Minibinder mutations against an SMI1/KNR4 family protein

The target is a bacterial SMI1/KNR4 family protein, or possibly one domain of it.

Target sequence: MSNWDTTFPPLLRKLHQLEFDYDDGDGYDFEPYQSFFPAEENASWFKAWTGNAAIDGSQFRVFGQDGTGGYAAFWLVLPDQPIEKQPVVFLGSEGEKGVVALNLDEYLWLLADGVGPYEAVAYPSPDSKPNAQFTLFAQENSGIAKLSAAEVLARANEAYPSFSEQIDSLCR

Its site combines a helical face (E40, E41, S44, W45, A48, W49), a central stretch from Q65 to Y71, and acidic residues including D24, D29, D66, E94 and E119. The binder, 66 residues long, meets it with two helices.

Starting working design: RFSFRALFYELQDLFYEMMFAEFRGQLAELRARGHRPGRRERRRLYREVKQHYEEEFDRVLLALRR

This is the structural model for those sequences.
């Protein structure tokens, strides 16, 4: 077994102590995990999600799921970088997918603007309300200056325009 | 030789495969009838399917540990 660490980086652990309140559909429909999947569960998940028994999804570290069965994860695409610098992606239950933030710092600003991972890929023109708790969290903890959800998503799409195609090529 | 660890992983594979297939199948059936469920309905369906397969997974594991 390789050195598969299920422990969240401190910033992610702290983020996931906040309440992701569904708020009758006006908040976040997202279940924050407290650890990454173990390696074997990650493989089971990705093989089932893609329908491809030949792959194990080791390039992903899942940290939560949407209420409709999609999954948010870090995509380990930057060599020699810590996990919190890796892009955040969403893999939806009906094939919705995309890069939602360039890194954890930008993901904090996405959430601050009231946009969860599912909404980030499903609604490209986010019509959301900023969330005070998540805004304060991003102001105190993000290593970058404030970005709107639209800016976060535009930066992600510009940097990784072929993500959806790459994932489609793995699906059977 | 029986390996509980290997069996657990095979059952976990089946859990994910069956859960995803059931949920996607239910959504496909609704679409074939001309109904496109909204997010609230998809949320409810997913929770029901997930809970069902989690319970089945646990039951099979308990039966194998006797």
């Amino acid at each position: 077994m390789s050195n598969w660490d299920t422990t969240f980086p401190p910033l992610l652990r702290k983020l996931h102590q906040l309440e992701f309140d569904y708020d009758d559909g006006d908040g976040y429909d997202f279940e924050p995990y407290q650890s990454f999947f173990p390696a074997e569960e990650n493989a089971s998940w990705f093989k089932a999600w893609t329908g491809n028994a030949a792959i194990d999804g080791s390039q992903f570290r899942v940290f939560g799921q949407d209420g409709t069965g999609g999954y948010a994860a870090f995509w380990l695409v930057l060599p020699d970088q810590p996990i919190e610098k890796q892009p955040v992606v969403f893999l939806g239950s009906e094939g919705e997918k995309g890069v939602v933030a360039l890194n954890l710092d930008e993901y904090l600003w996405l959430l601050a603007d009231g946009v969860g991972p599912y909404e980030a890929v499903a609604y490209p023109s986010p019509d959301s309300k900023p969330n005070a708790q998540f805004t304060l969290f991003a102001q105190e903890n993000s290593g970058i200056a404030k970005l709107s959800a639209a800016e976060v998503l535009a930066r992600a799409n510009e940097a990784y325009p072929s993500f959806s195609e790459q994932i489609d090529s793995l699906c059977r | 030789r029986f390996s509980f660890r290997a069996l657990f992983y095979e059952l976990q594979d089946l859990f994910y495969e069956m859960m995803f297939a059931e949920f996607r199948g239910q959504l496909a059936e609704l679409r074939a009838r001309g109904h496109r469920p909204g997010r609230r309905e998809r949320r409810r369906l997913y929770r029901e399917v997930k809970q069902h397969y989690e319970e089945e997974f646990d039951r099979v594991l308990l039966a194998l540990r006797r």

All structures and binding outcomes here are computed predictions, not measurements.

1. The mutant with R to K at position 24 and R to S at position 39 is predicted to be less able to bind the target. On binder helix 1, K24 loses arginine's hydrogen bond to the backbone of target W49. On helix 2, S39 gives up salt bridges to target D29, D66 and E119. Binder R43 picks up D66 and E119, apparently without making up the difference.

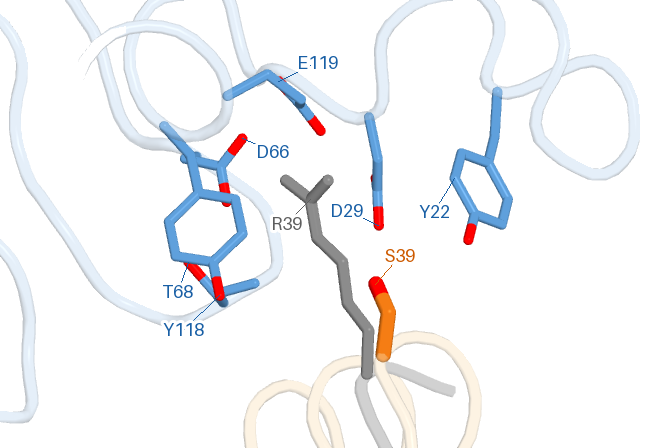
R to S at position 39 near target D29, D66 and E119, with the old side chain gray, the new one orange and target residues blue. In every panel, a dashed line is a polar contact in that particular model; the description keeps to bonds found in a majority of the models.

2. The binder is altered by R to Q at position 5, Q to N at position 12 and Y to K at position 46, and its predicted grip loosens greatly. In the working design, R5 grazes target E40, Q12 rests on target E41, and Y46 hydrogen-bonds to target Q65 and Y71 while covering T68 and G69. The mutant cannot be placed reliably, so losing that ring is only a plausible cause.

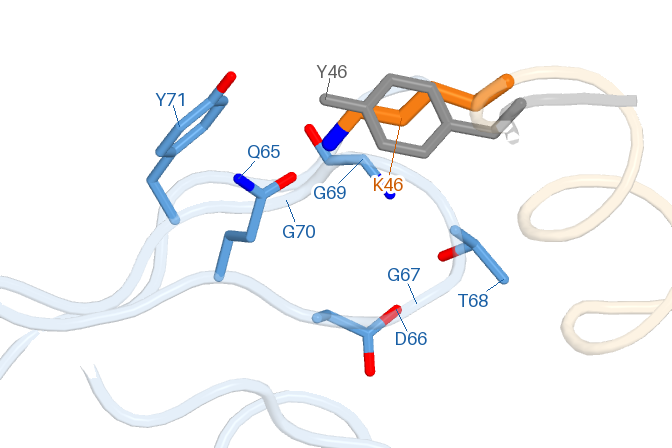
Y to K at position 46, laid onto the earlier design's pose, near target Q65, T68, G69 and Y71.

3. The computed outcome of L to K at position 27, R to N at position 39 and R to L at position 43 is a large loss of engagement. Beforehand, binder L27 lies against target E94, and both arginines pair with target D29. No dependable binding mode emerges afterward, perhaps because neutral side chains leave this acidic patch without its partners.

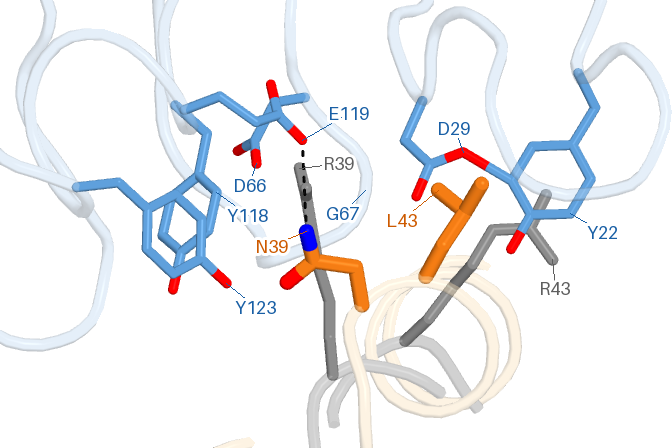
R to N at position 39 and R to L at position 43, near target Y22, D29, D66 and E119.

4. Combining Y to V at position 16 with R to A at position 39 is expected to strongly disfavor complex formation. Binder Y16, on helix 1, normally hydrogen-bonds to target E41 and lies across S44 and W45. Valine lacks its reach and hydroxyl, and alanine cannot form the salt bridges of binder R39. The mutant's placement is uncertain, and either loss could contribute.

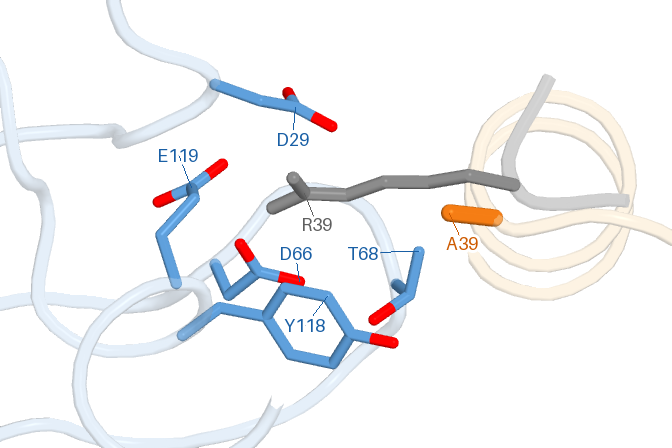
R to A at position 39, laid onto the earlier design's pose, near target D29, D66 and E119.

5. Carrying Y to F at position 9 and F to Q at position 23, the modelled complex appears more stable than that of the working design. Either ring at binder position 9 rests on target E40. Further along helix 1, Q23 trades phenylalanine's contact with target T68 and S93 for a hydrogen bond to the T68 backbone. An amide may suit this polar loop better, though its effect is not isolated. Binder Y46 also settles against target Q65 and loses its bond to Y71. This mutant becomes the working design.

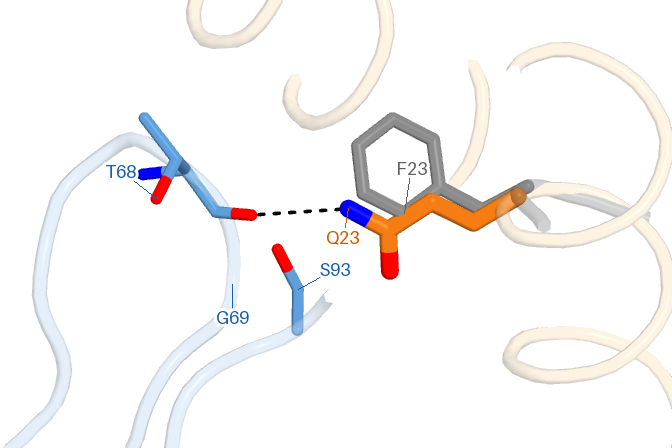
F to Q at position 23, near target T68, G69 and S93.

6. With F to Y at position 9, E to Q at position 17 and Y to W at position 46, predicted binding is enhanced. The contacts do not explain why: binder Y9 still meets target E40, Q17 only brushes target A48, and W46 keeps tyrosine's hydrogen bond to target Q65 and its packing over Q65, T68 and G69. A broader ring may help, as may less negative charge facing an acidic target. All three mutations enter the working design.

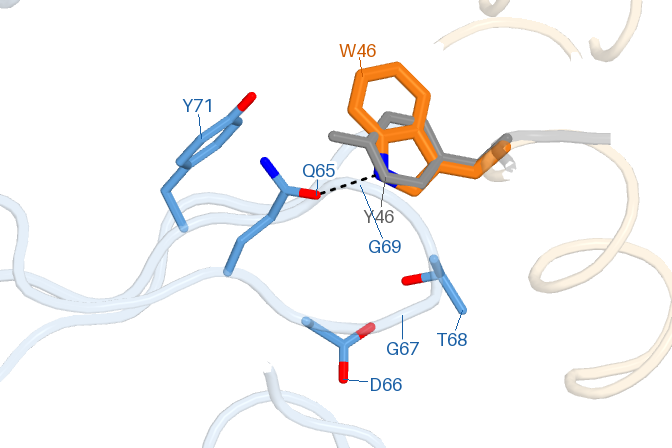
Y to W at position 46, near target Q65, T68 and G69.

7. The mutant with F to I at position 20, R to L at position 39 and R to H at position 42 is predicted to be far less able to bind. Binder F20 nestles among target W45, A48, W49 and Y71, whereas I20 reaches only A48. On helix 2, L39 and H42 keep some packing but lose their salt bridges, including those from position 42 to target E94 and E96. Lost aromatic contact and lost charge pairing probably both matter.

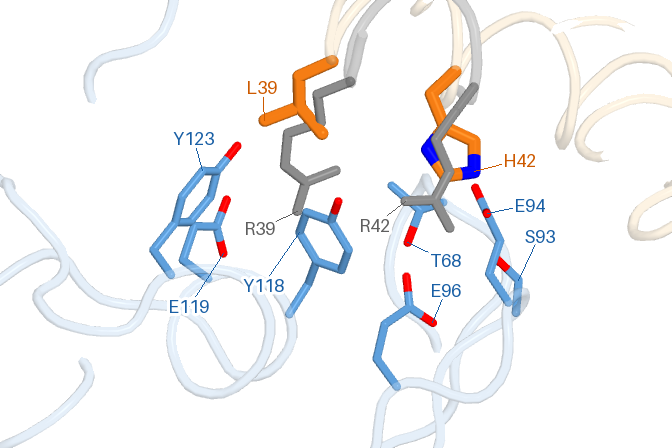
R to H at position 42 and R to L at position 39, near target T68, E94, E96, Y118 and E119.

8. The binder takes A to E at position 6, D to S at position 13 and Y to Q at position 16, and its computed grip loosens. Position 6 makes no lasting contact either way. Binder D13 hydrogen-bonds to target S44, and S13 bonds to that residue's backbone instead. Binder Q16 finds the backbone of target W45 but gives up tyrosine's packing and its bond to target E41, which seems a poor exchange.

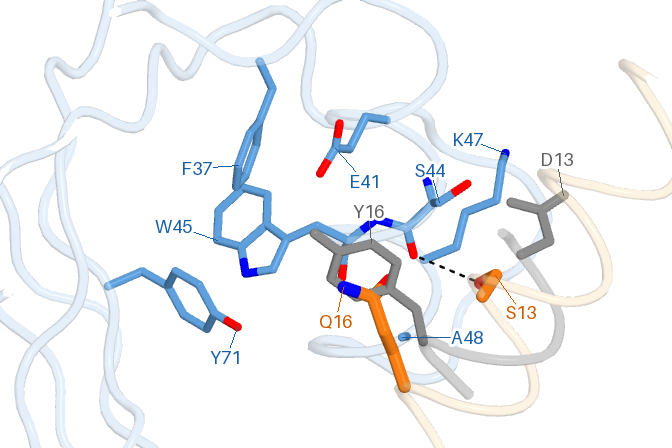
Y to Q at position 16 and D to S at position 13, near target E41, S44 and W45.

9. The predicted outcome of Y to Q at position 16 and R to E at position 36 is a loss of engagement. Binder Q16 touches target W45 and A48 but lacks tyrosine's contacts with E41 and S44. Position 36, in the binder's loop, has no persistent partner before or after. The missing ring is the more direct explanation, although added negative charge could also hurt.

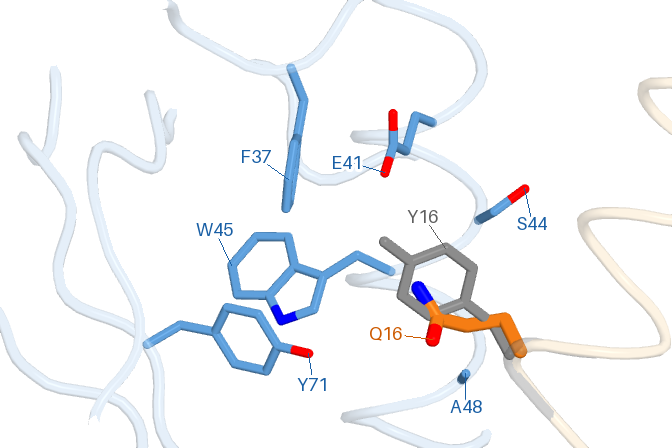
Y to Q at position 16, near target E41, S44, W45 and A48.

10. Together, D to A at position 13, Y to Q at position 16 and R to K at position 39 are expected to strongly disfavor complex formation. Binder A13 touches target S44 without a hydrogen bond, and Q16 holds only the backbone of target W45. Binder K39 pairs with target E119 but not D29 or D66, suggesting that lysine's single amine cannot span the cluster as arginine's broad guanidinium does.

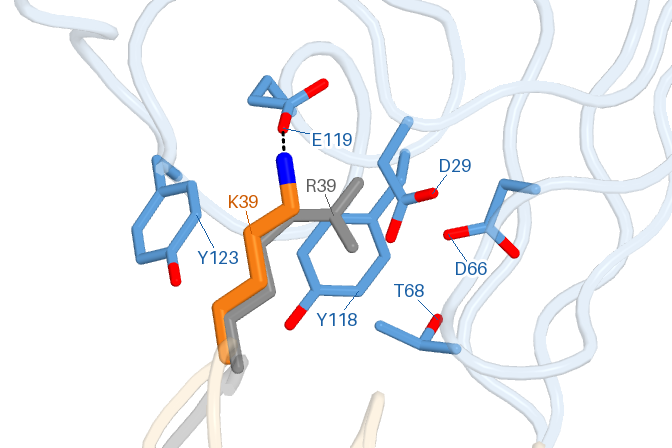
R to K at position 39, near target D29, D66, Y118 and E119.

11. Carrying Y to Q at position 16 and Q to F at position 23, the modelled complex appears much less stable than that of the working design. The mutations remove the ring lying on the target helix and the amide bonded to the backbone of target T68. Weakening helix 1 at both places may be the cause, but the new pose is too uncertain to interpret.

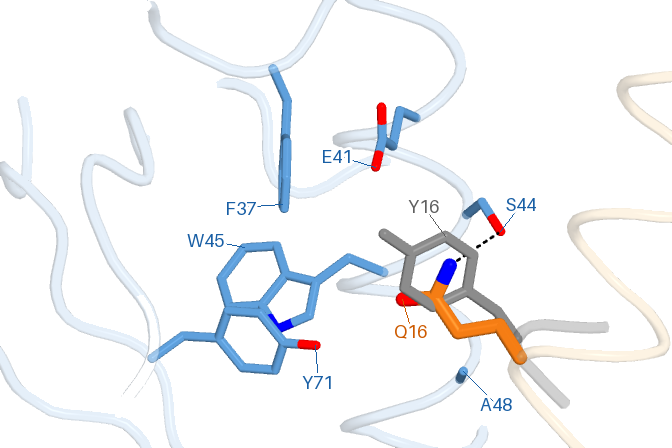
Y to Q at position 16, near target F37, E41, S44 and W45.

12. With F to L at position 20 and Q to F at position 23, predicted binding is reduced. Binder L20, like isoleucine earlier, keeps target A48 but loses W45, W49 and Y71, so hydrophobicity alone seems insufficient among these aromatics. Binder F23 leans on target S93 in place of bonding to the T68 backbone. Either change could account for the decline.

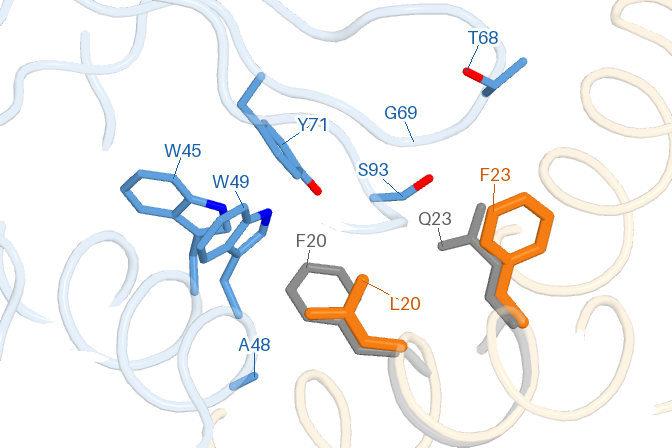
F to L at position 20 and Q to F at position 23, near target W45, A48, W49, T68, Y71 and S93.

13. The mutant with D to S at position 13 and Y to Q at position 16 is predicted to be far less able to bind. Hydrogen bonds to target S44 and E41 give way to glancing contacts, and the packing of position 16 against target W45 disappears. Mutant 8 differs only by also carrying binder E6 and suffers less, which no direct contact of E6 explains.

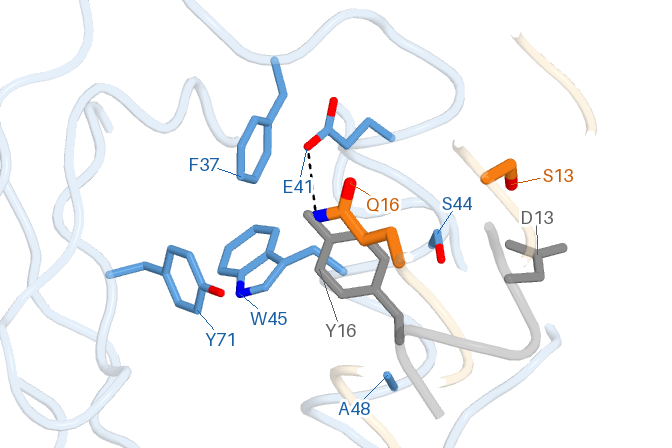
Y to Q at position 16 and D to S at position 13, near target E41, S44, W45 and A48.

14. The binder is altered by Y to F at position 9, L to V at position 27 and R to Y at position 40, and its predicted grip stays about as it was. Binder F9 and V27 preserve contact with target E40 and E94, respectively. Binder Y40 only skims target Y22, losing arginine's hydrogen bonds to Y22 and D24 and its salt bridge to D24. Those interactions appear dispensable in this combination. The working design is unchanged.

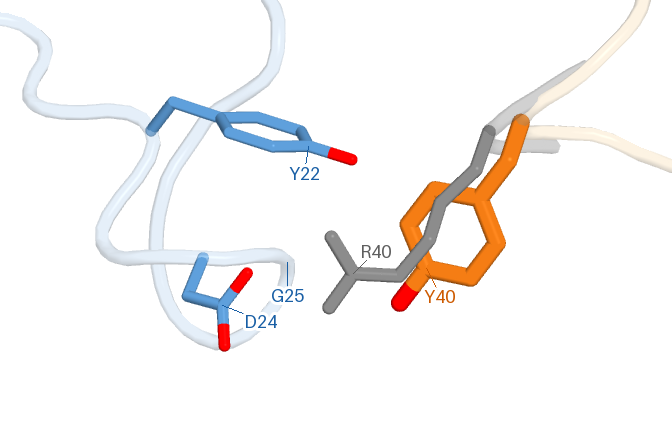
R to Y at position 40, near target Y22, D24 and G25.

15. The computed outcome of Y to Q at position 16 and R to M at position 39 is a large loss of engagement. Methionine offers much of arginine's length but no charge for target D29, D66 and E119, which plausibly compounds the removal of binder Y16 from the target helix. The mutant has no trustworthy pose, so its contacts are unknown.

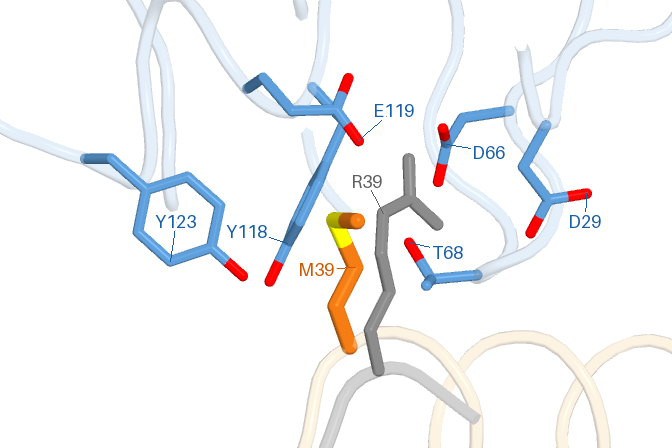
R to M at position 39, laid onto the earlier design's pose, near target D29, D66 and E119.

16. Pairing Q to L at position 12 with R to L at position 42 is expected to strongly disfavor complex formation. Binder L12 sits against target E41 as glutamine does. Binder L42 keeps target T68 but loses arginine's hydrogen bonds to S93 and Y118 and salt bridges to E94 and E96. Losing that polar network is the likelier cause, though neither mutation is tested alone.

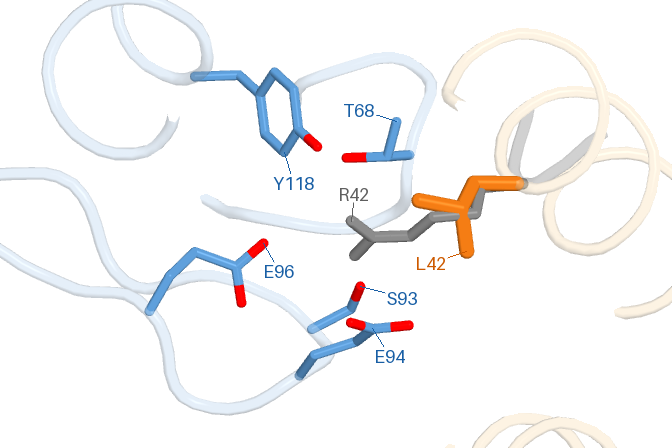
R to L at position 42, near target T68, S93, E94, E96 and Y118.

17. Carrying D to A at position 13, Y to Q at position 16 and W to Y at position 46, the modelled complex appears much less stable than that of the working design. Binder Y46 retains tryptophan's contacts. The visible losses lie on helix 1, where hydrogen bonds to target S44 and E41 vanish, the Y16 ring is gone, and binder F20 and R24 stop packing against target W45 and W49, respectively.

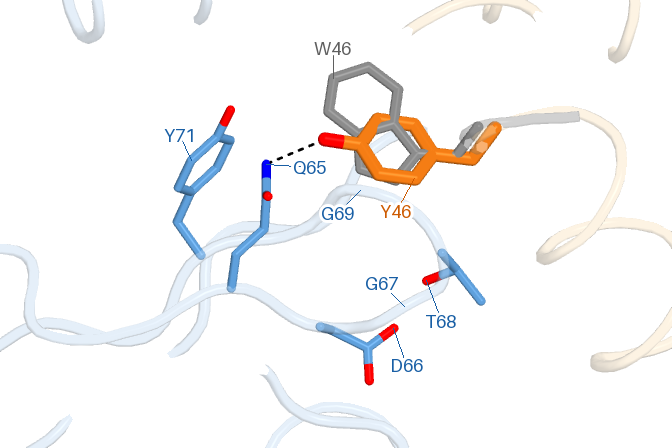
W to Y at position 46, near target Q65, T68 and G69.

The best design overall is mutant 6, with a confidently modelled interface and far better predicted binding than the start. Its net mutations are E to Q at position 17, F to Q at position 23 and Y to W at position 46.

Final sequence: RFSFRALFYELQDLFYQMMFAEQRGQLAELRARGHRPGRRERRRLWREVKQHYEEEFDRVLLALRR

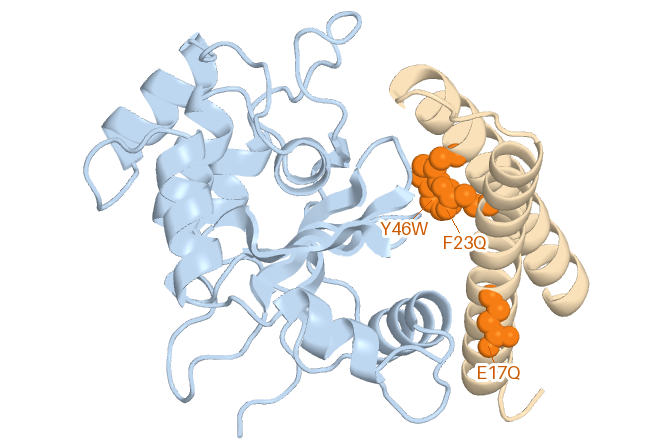
The whole final complex, with the target pale blue, the binder pale orange and the side chains that differ from the start as orange spheres.

The predictions favor aromatic rings against the target's helical face and arginines against its acidic patches, although every mutant combines changes and individual roles remain inferences. On binder helix 1, they favor Y16 across target E41, S44 and W45, F20 among target W45, W49 and Y71, and hydrogen-bonding side chains at 13 and 23, here aspartate and glutamine. On helix 2, they favor R39 for target D29, D66 and E119, R42 for target E94 and E96, probably R43 for target D29, and a hydrogen-bonding aromatic at 46, with tryptophan faring best alongside binder Q17. Binder positions 9, 27 and 40 appear to allow some variation. The changes to avoid are non-aromatic residues at 16, 20 or 46, a return to phenylalanine at 23, and replacement of R39 or R42, possibly even by lysine at 39.